Reading the interface between a minibinder and an editing domain

The surface this binder covers is made mostly of beta strands, with adjoining loops and a little helix, and it mixes hydrophobic and charged side chains. It belongs to the target, a threonyl-tRNA synthetase editing domain-containing protein. The 64-residue minibinder meets it mainly through its second helix and second strand.

Target sequence: MKILALHCDYVRYEPIEKEIKFAEEVEKKKYEVKEVLLLLTAIESNDNEDTIKKMIEEVKKVMKEIGAKRILLYPFAHLSKDLKKPSEALKLLIKIREEISKISELYSAPFGWNKSLELKVKGHPLAERLLTV

Starting binder: RFEVVFSFSDGSRRIEREARRLVREIRRRFPDADDAELLGLIIRAQQAFANRHDVELRITIYSQ

Predicted structure:
């Protein structure tokens, strides 16, 4: 699993069109989340429930280090060339949402959509971090 | 595929050219970086560049 963690002043996204038949249902509008840890997340072929446990441990460390209290979980397959099958990746993403919701206020971008994404990263030294689990 | 656009608050052509040059330099210095590593390195460098020039950075990502 690859995660680009970005501590942002804001994140704005808009679902444009479905890329797959089982894309999650979402209202097609502009969404905005302010003061957020954005997790751009690619679920890889070897990822499993143990990978999720490791991810949650790393996310907790990052949140503590930067003082983040709000997460936006954002499916972003472009971080990897070794992706899990989309139907299986969605199952893991749902489990990731469940686990993150236990430790943070959570927003989640829809799986299976082409989306526009706009963000402003904070200017501190720990605002950008690549996590590999 | 995706594209990343870096927008700076002052909008000057000089700042935009220097920012693009920085991206090319990072790609040259890290030829073996994967897409995730490269995106992280570029975002960090562009934010540090924006800080040095006292301008705000907005990042737009388009997937195709």
């Amino acid at each position: 699993m690859k995660i680009l963690a970005l501590h942002c002043d804001y994140v704005r996204y808009e679902p444009i069109e479905k890329e797959i038949k089982f894309a999650e249902e979402v209202e097609k509008k502009k969404y905005e989340v302010k003061e957020v840890l954005l997790l751009l997340t690619a679920i890889e072929s070897n990822d499993n429930e143990d990978t999720i446990k490791k991810m949650i441990e790393e996310v907790k460390k990052v949140m503590k280090e930067i003082g983040a209290k709000r997460i936006l979980l954002y499916p972003f397959a472009h971080l990897s060339k070794d992706l899990k099958k989309p139907s299986e990746a969605l199952k893991l993403l749902i489990k990731i949402r469940e686990e993150i919701s236990k430790i943070s206020e959570l927003y989640s971008a829809p799986f299976g959509w082409n989306k526009s994404l706009e963000l402003k990263v904070k200017g501190h030294p720990l605002a950008e971090r690549l996590l590999t689990v | 595929r995706f594209e990343v656009v870096f927008s700076f608050s002052d909008g000057s052509r000089r700042i935009e050219r220097e920012a693009r040059r920085l991206v090319r330099e990072i790609r040259r210095r890290f030829p073996d970086a994967d897409d995730a590593e490269l995106l992280g390195l570029i975002i960090r460098a562009q934010q540090a560049f924006a800080n040095r020039h006292d301008v705000e950075l907005r990042i737009t990502i388009y997937s195709q």

All structures and binding changes here are computed predictions, with nothing measured in the lab. Each round makes a swap in the binder and compares it with the baseline, the best design so far, which changes only when a swap is kept.

Problem: Is the L39E variant predicted to bind more strongly or more weakly than the baseline?

Solution: Far more weakly. Binder L39, in the second helix, rests against target L4, and with glutamate there is no reliable bound arrangement. Burying a charge against leucine is the likely cost.

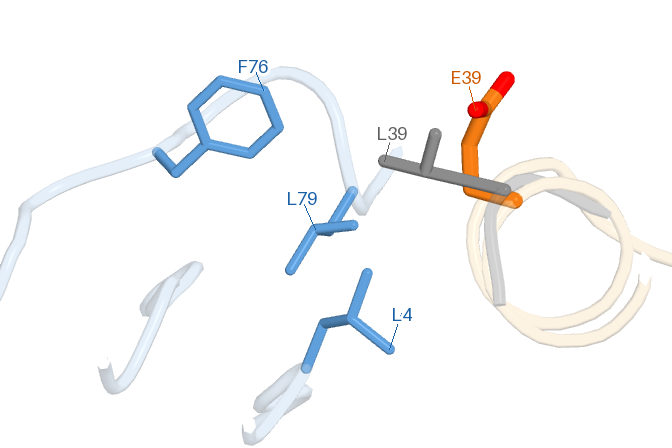
L39E near target L4, F76 and L79, with the old side chain gray, the new one orange and target residues blue. Only one of the repeated predictions is pictured each time, with dashes for its possible hydrogen bonds; a bond that most other predictions lack is treated as absent in the text.

Problem: Could I61V cost the binder some of its modelled grip?

Solution: Yes, the grip loosens. In the binder's second strand, either residue contacts target F76 and L117 and shares a backbone hydrogen bond with L117. Valine, one carbon smaller, probably fills the space less well, and a new salt bridge from binder R58 to target E118 does not compensate.

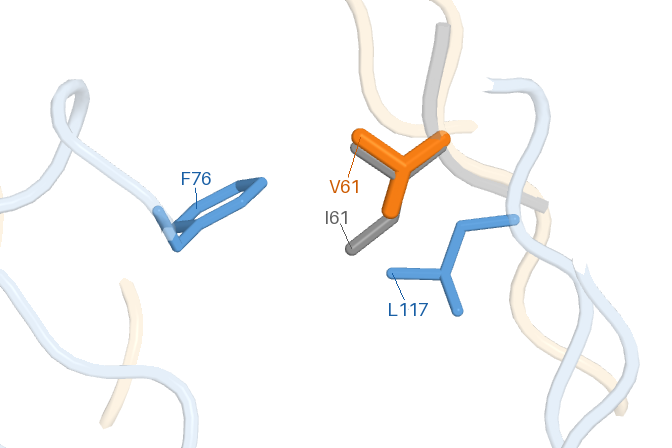
I61V with target F76 and L117.

Problem: Does L57M make this a weaker binder in the prediction?

Solution: Yes, much weaker. Both residues only graze target K120 from the second strand. Elsewhere, binder R58 gains the salt bridge to target E118, but binder F2 loses contact with target F76, and binder N51 loses its hydrogen bond to the target's G123 backbone. This suggests a shift in how the binder sits.

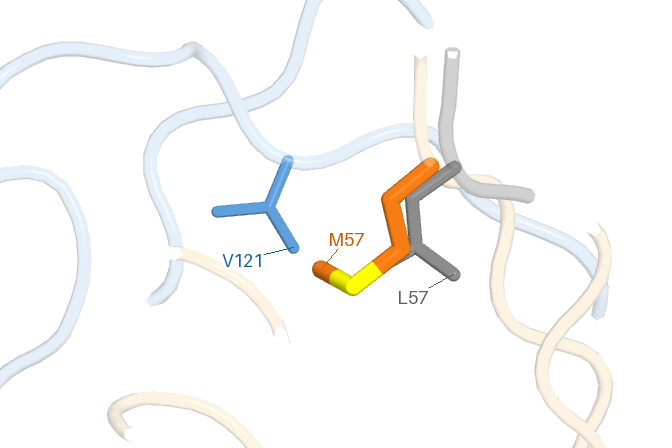
L57M with target V121.

Problem: What verdict would you give E56K for predicted binding?

Solution: Very unfavourable; binding drops sharply. Binder E56, in a loop, lies against target K120 and forms a salt bridge with it. The lysine variant cannot be placed with confidence, plausibly because attraction becomes repulsion.

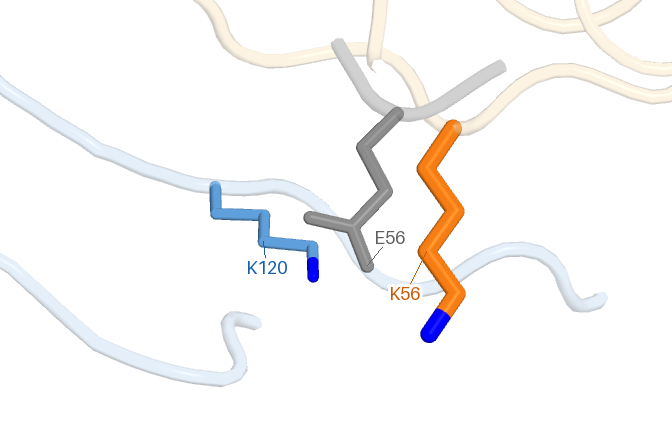
E56K with target K120.

Problem: Is E56W expected to enhance or reduce affinity?

Solution: It is expected to reduce it greatly. Tryptophan still touches target K120 but cannot form the salt bridge. Binder R44 also stops packing against target E128, though binder R58 pairs with target E118. Both swaps at position 56 point to a need for negative charge.

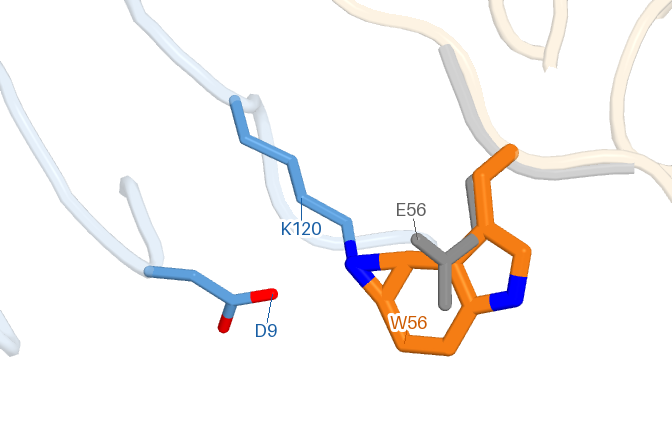
E56W with target D9 and K120.

Problem: Is the F2M variant a stronger or weaker predicted binder than the baseline?

Solution: Stronger, and the swap is kept. In the binder's first strand, methionine lies against target F76 and H78 just as phenylalanine does, so the contacts do not explain the gain.

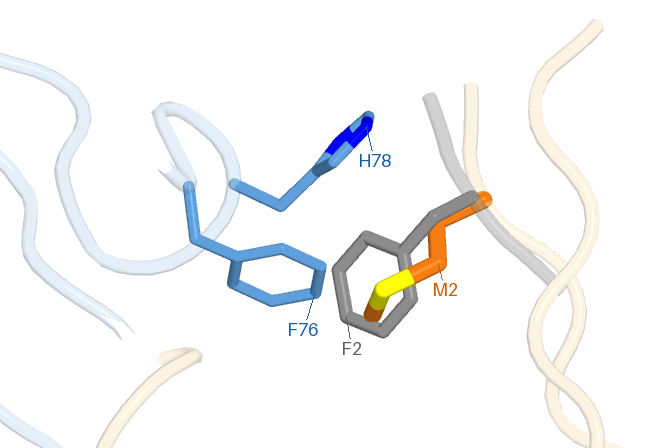
F2M with target F76 and H78.

Problem: Could S63E loosen the binder's computed grip?

Solution: No, the grip tightens, and S63E joins F2M in the baseline. Once M2 is present, binder S63 in the second strand only brushes target H78, N114 and K115. Glutamate presses against H78, hydrogen bonds to it and to the K115 backbone, and forms a salt bridge with K115. Its longer reach and negative charge seem well suited to this site.

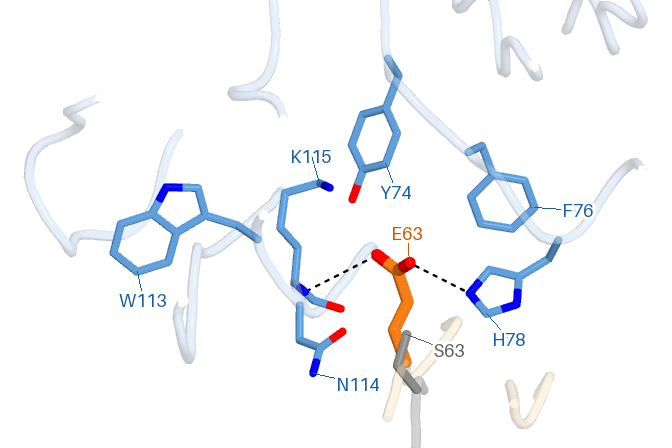
S63E with target Y74, F76, H78, W113, N114 and K115.

Problem: Does Q64H weaken predicted binding?

Solution: No, binding is about unchanged, and Q64 stays. The binder's last residue hardly reaches target N114 as either glutamine or histidine, so there is probably little to lose.

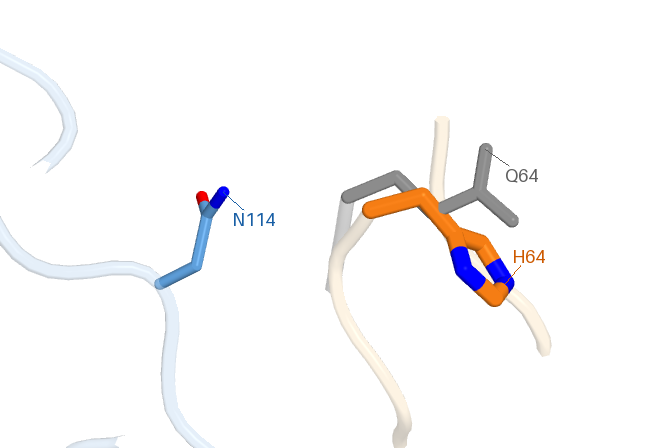
Q64H with target N114.

Problem: What verdict would you give L57F for modelled binding?

Solution: Strongly unfavourable; binding falls a long way. Binder L57 skims target L119 and K120, while phenylalanine skims K120 and V121. Such faint contacts do not explain the loss. Since methionine also fares badly, leucine may support the binder's own packing.

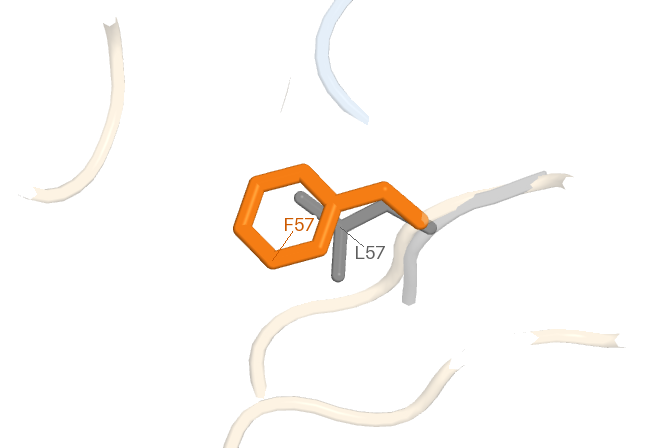
L57F, with no target residue close enough to be drawn.

Problem: Is M2F expected to be affinity-enhancing or affinity-reducing?

Solution: Expected to be neither, so M2 stays. The restored phenylalanine contacts target F76 and H78 as methionine does. Binder R1 adds a backbone hydrogen bond to target H78, and binder E63 gains contact with target F76. Methionine's earlier advantage is not evident with E63 present, so it may depend on context.

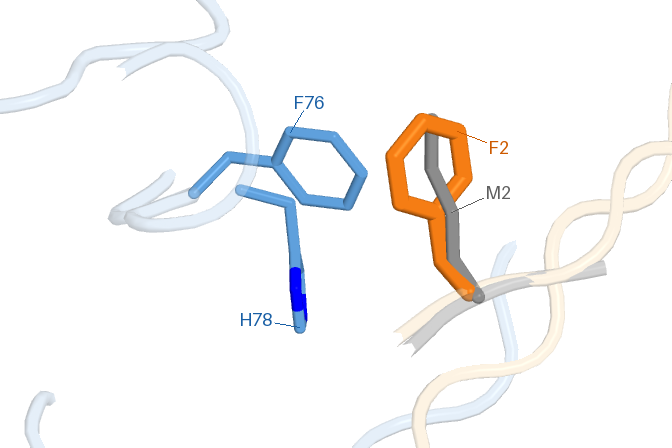
M2F with target F76 and H78.

Problem: Does the R1E variant bind more strongly or more weakly than the baseline in the model?

Solution: Neither; it is about on par, and R1 stays. Either side chain at the binder's first position scarcely meets target H78, which may be why reversing the charge matters so little.

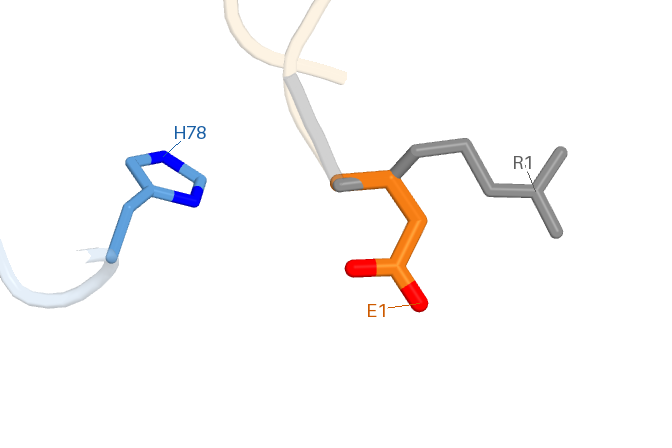
R1E with target H78.

Problem: Could I43A cost the binder some of its predicted grip?

Solution: Yes, a great deal. Binder I43, in the second helix, sits against target L6, and the alanine variant has no dependable placement on the target. Removing three carbons probably leaves a hole in the hydrophobic contact.

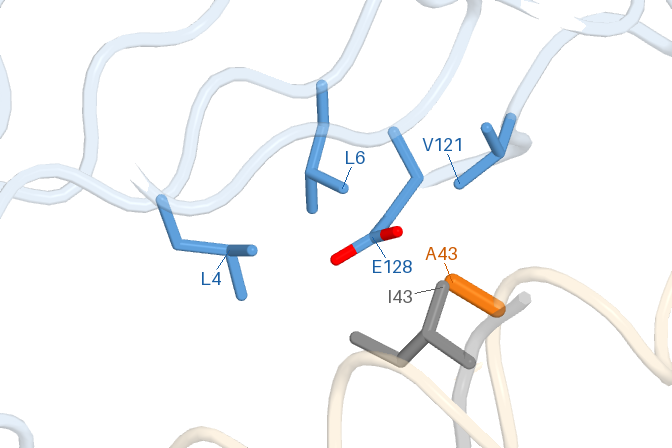
I43A with target L4, L6, V121 and E128.

Problem: Does E37L make the design a weaker binder in the model?

Solution: No, binding is much the same, and E37 stays. From the second helix, both residues lean on target L130. The carbon stem of glutamate apparently serves as well as leucine here.

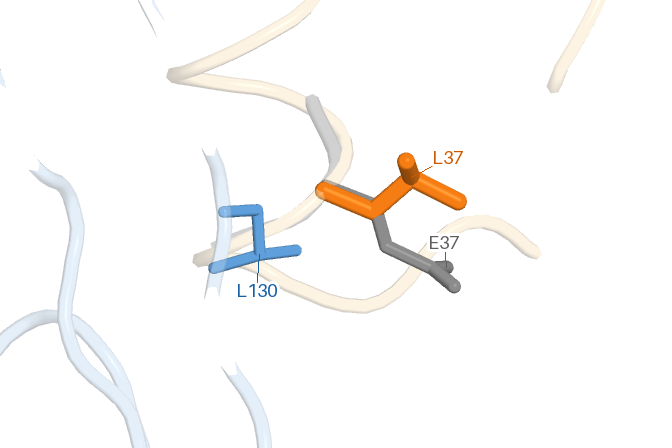
E37L with target L130.

Problem: What verdict would you give Q47E for computed binding?

Solution: Unfavourable; binding goes down. Binder Q47, in the second helix, rests on target G123, whereas glutamate contacts V121. Binder R44 loses its packing against target E128, and binder N51 its hydrogen bond to the G123 backbone. The two side chains are similar in size, so the new charge is the likely disturbance.

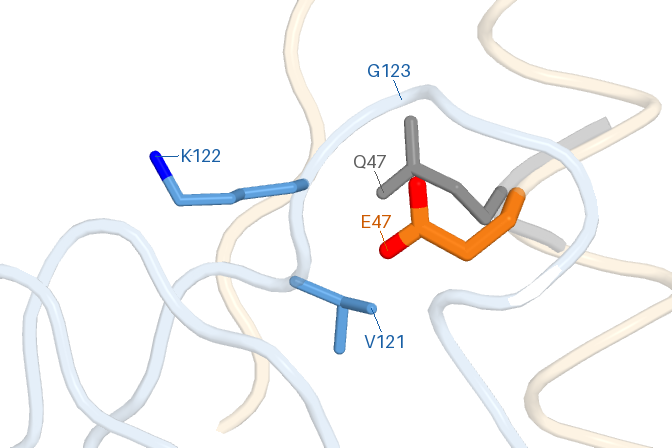
Q47E with target V121, K122 and G123.

Problem: Is A36S expected to raise or lower affinity?

Solution: It is expected to lower it. Both residues contact target L79 and L130 from the second helix. Binder E63 gains contact with target F76, while binder D35 loses its salt bridge to target K81. A polar hydroxyl probably fits poorly beside two leucines.

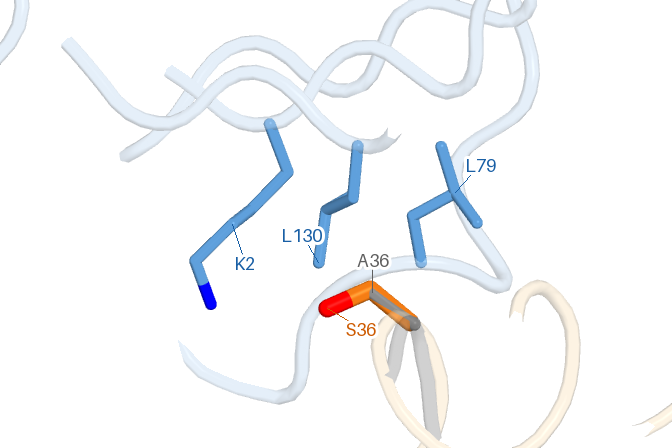
A36S with target K2, L79 and L130.

Problem: Is the I59L variant predicted to be a stronger or weaker binder than the baseline?

Solution: Much weaker. In the second strand, leucine keeps isoleucine's packing and backbone hydrogen bond with target L119. Binder E63 loses its hydrogen bond to the target's K115 backbone, while binder I43, R58 and E63 gain contacts with target E128, Y10 and F76, respectively. These changes do not readily explain so large a loss; isoleucine's branch near the backbone may suit the strand better.

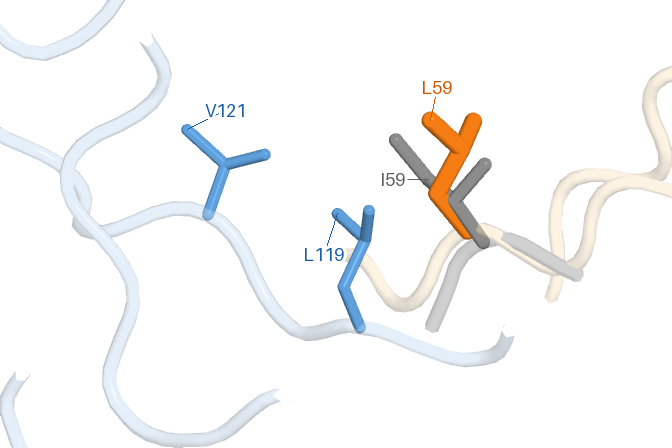
I59L with target L119 and V121.

Problem: Could D35A loosen the modelled grip?

Solution: No, the grip stays about as before, and D35 remains. This second-helix aspartate forms a salt bridge with target K81, whereas alanine only grazes target H78 and L79. The bridge seems dispensable, so its loss is unlikely to explain the A36S result.

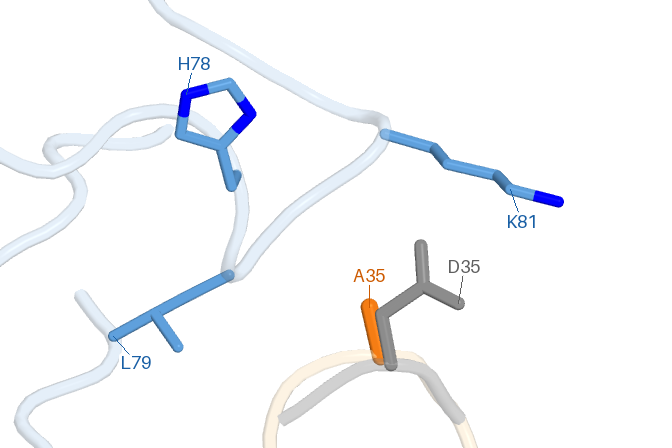
D35A with target H78, L79 and K81.

The best design overall is F2M+S63E. It is predicted to bind better than the start, with a confidently modelled interface.

Final binder: RMEVVFSFSDGSRRIEREARRLVREIRRRFPDADDAELLGLIIRAQQAFANRHDVELRITIYEQ

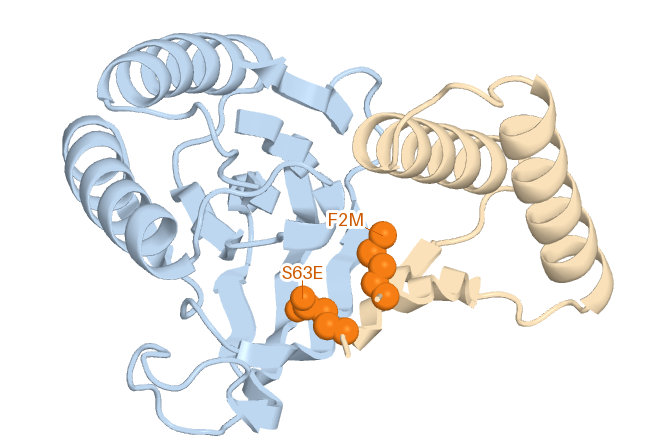
The whole final complex, with the target pale blue, the binder pale orange and the changed side chains, M2 and E63, as orange spheres.

For this target, the predictions favour closely fitted hydrophobic side chains. On the binder's helix, that means L39 against target L4, I43 against target L6, and the small A36 against target L79 and L130. On its strand, I59 and I61 pair with the backbones of target L119 and L117. Binder L57 also matters despite its slight contact, perhaps by supporting the fold.

Among polar residues, the predictions favour glutamate at binder position 56 facing target K120, glutamate at 63 facing target H78 and K115, and neutral glutamine at 47 beside target G123. With E63 present, binder position 2 accepts methionine or phenylalanine, and positions 1, 35, 37 and 64 tolerate the one swap tried at each.

The binder changes predicted to hurt, and so best avoided, are negative charge at 39 or 47, a hydroxyl at 36, smaller side chains at 43 or 61, loss of the acid at 56, and even mild-looking hydrophobic replacements at 57 or 59.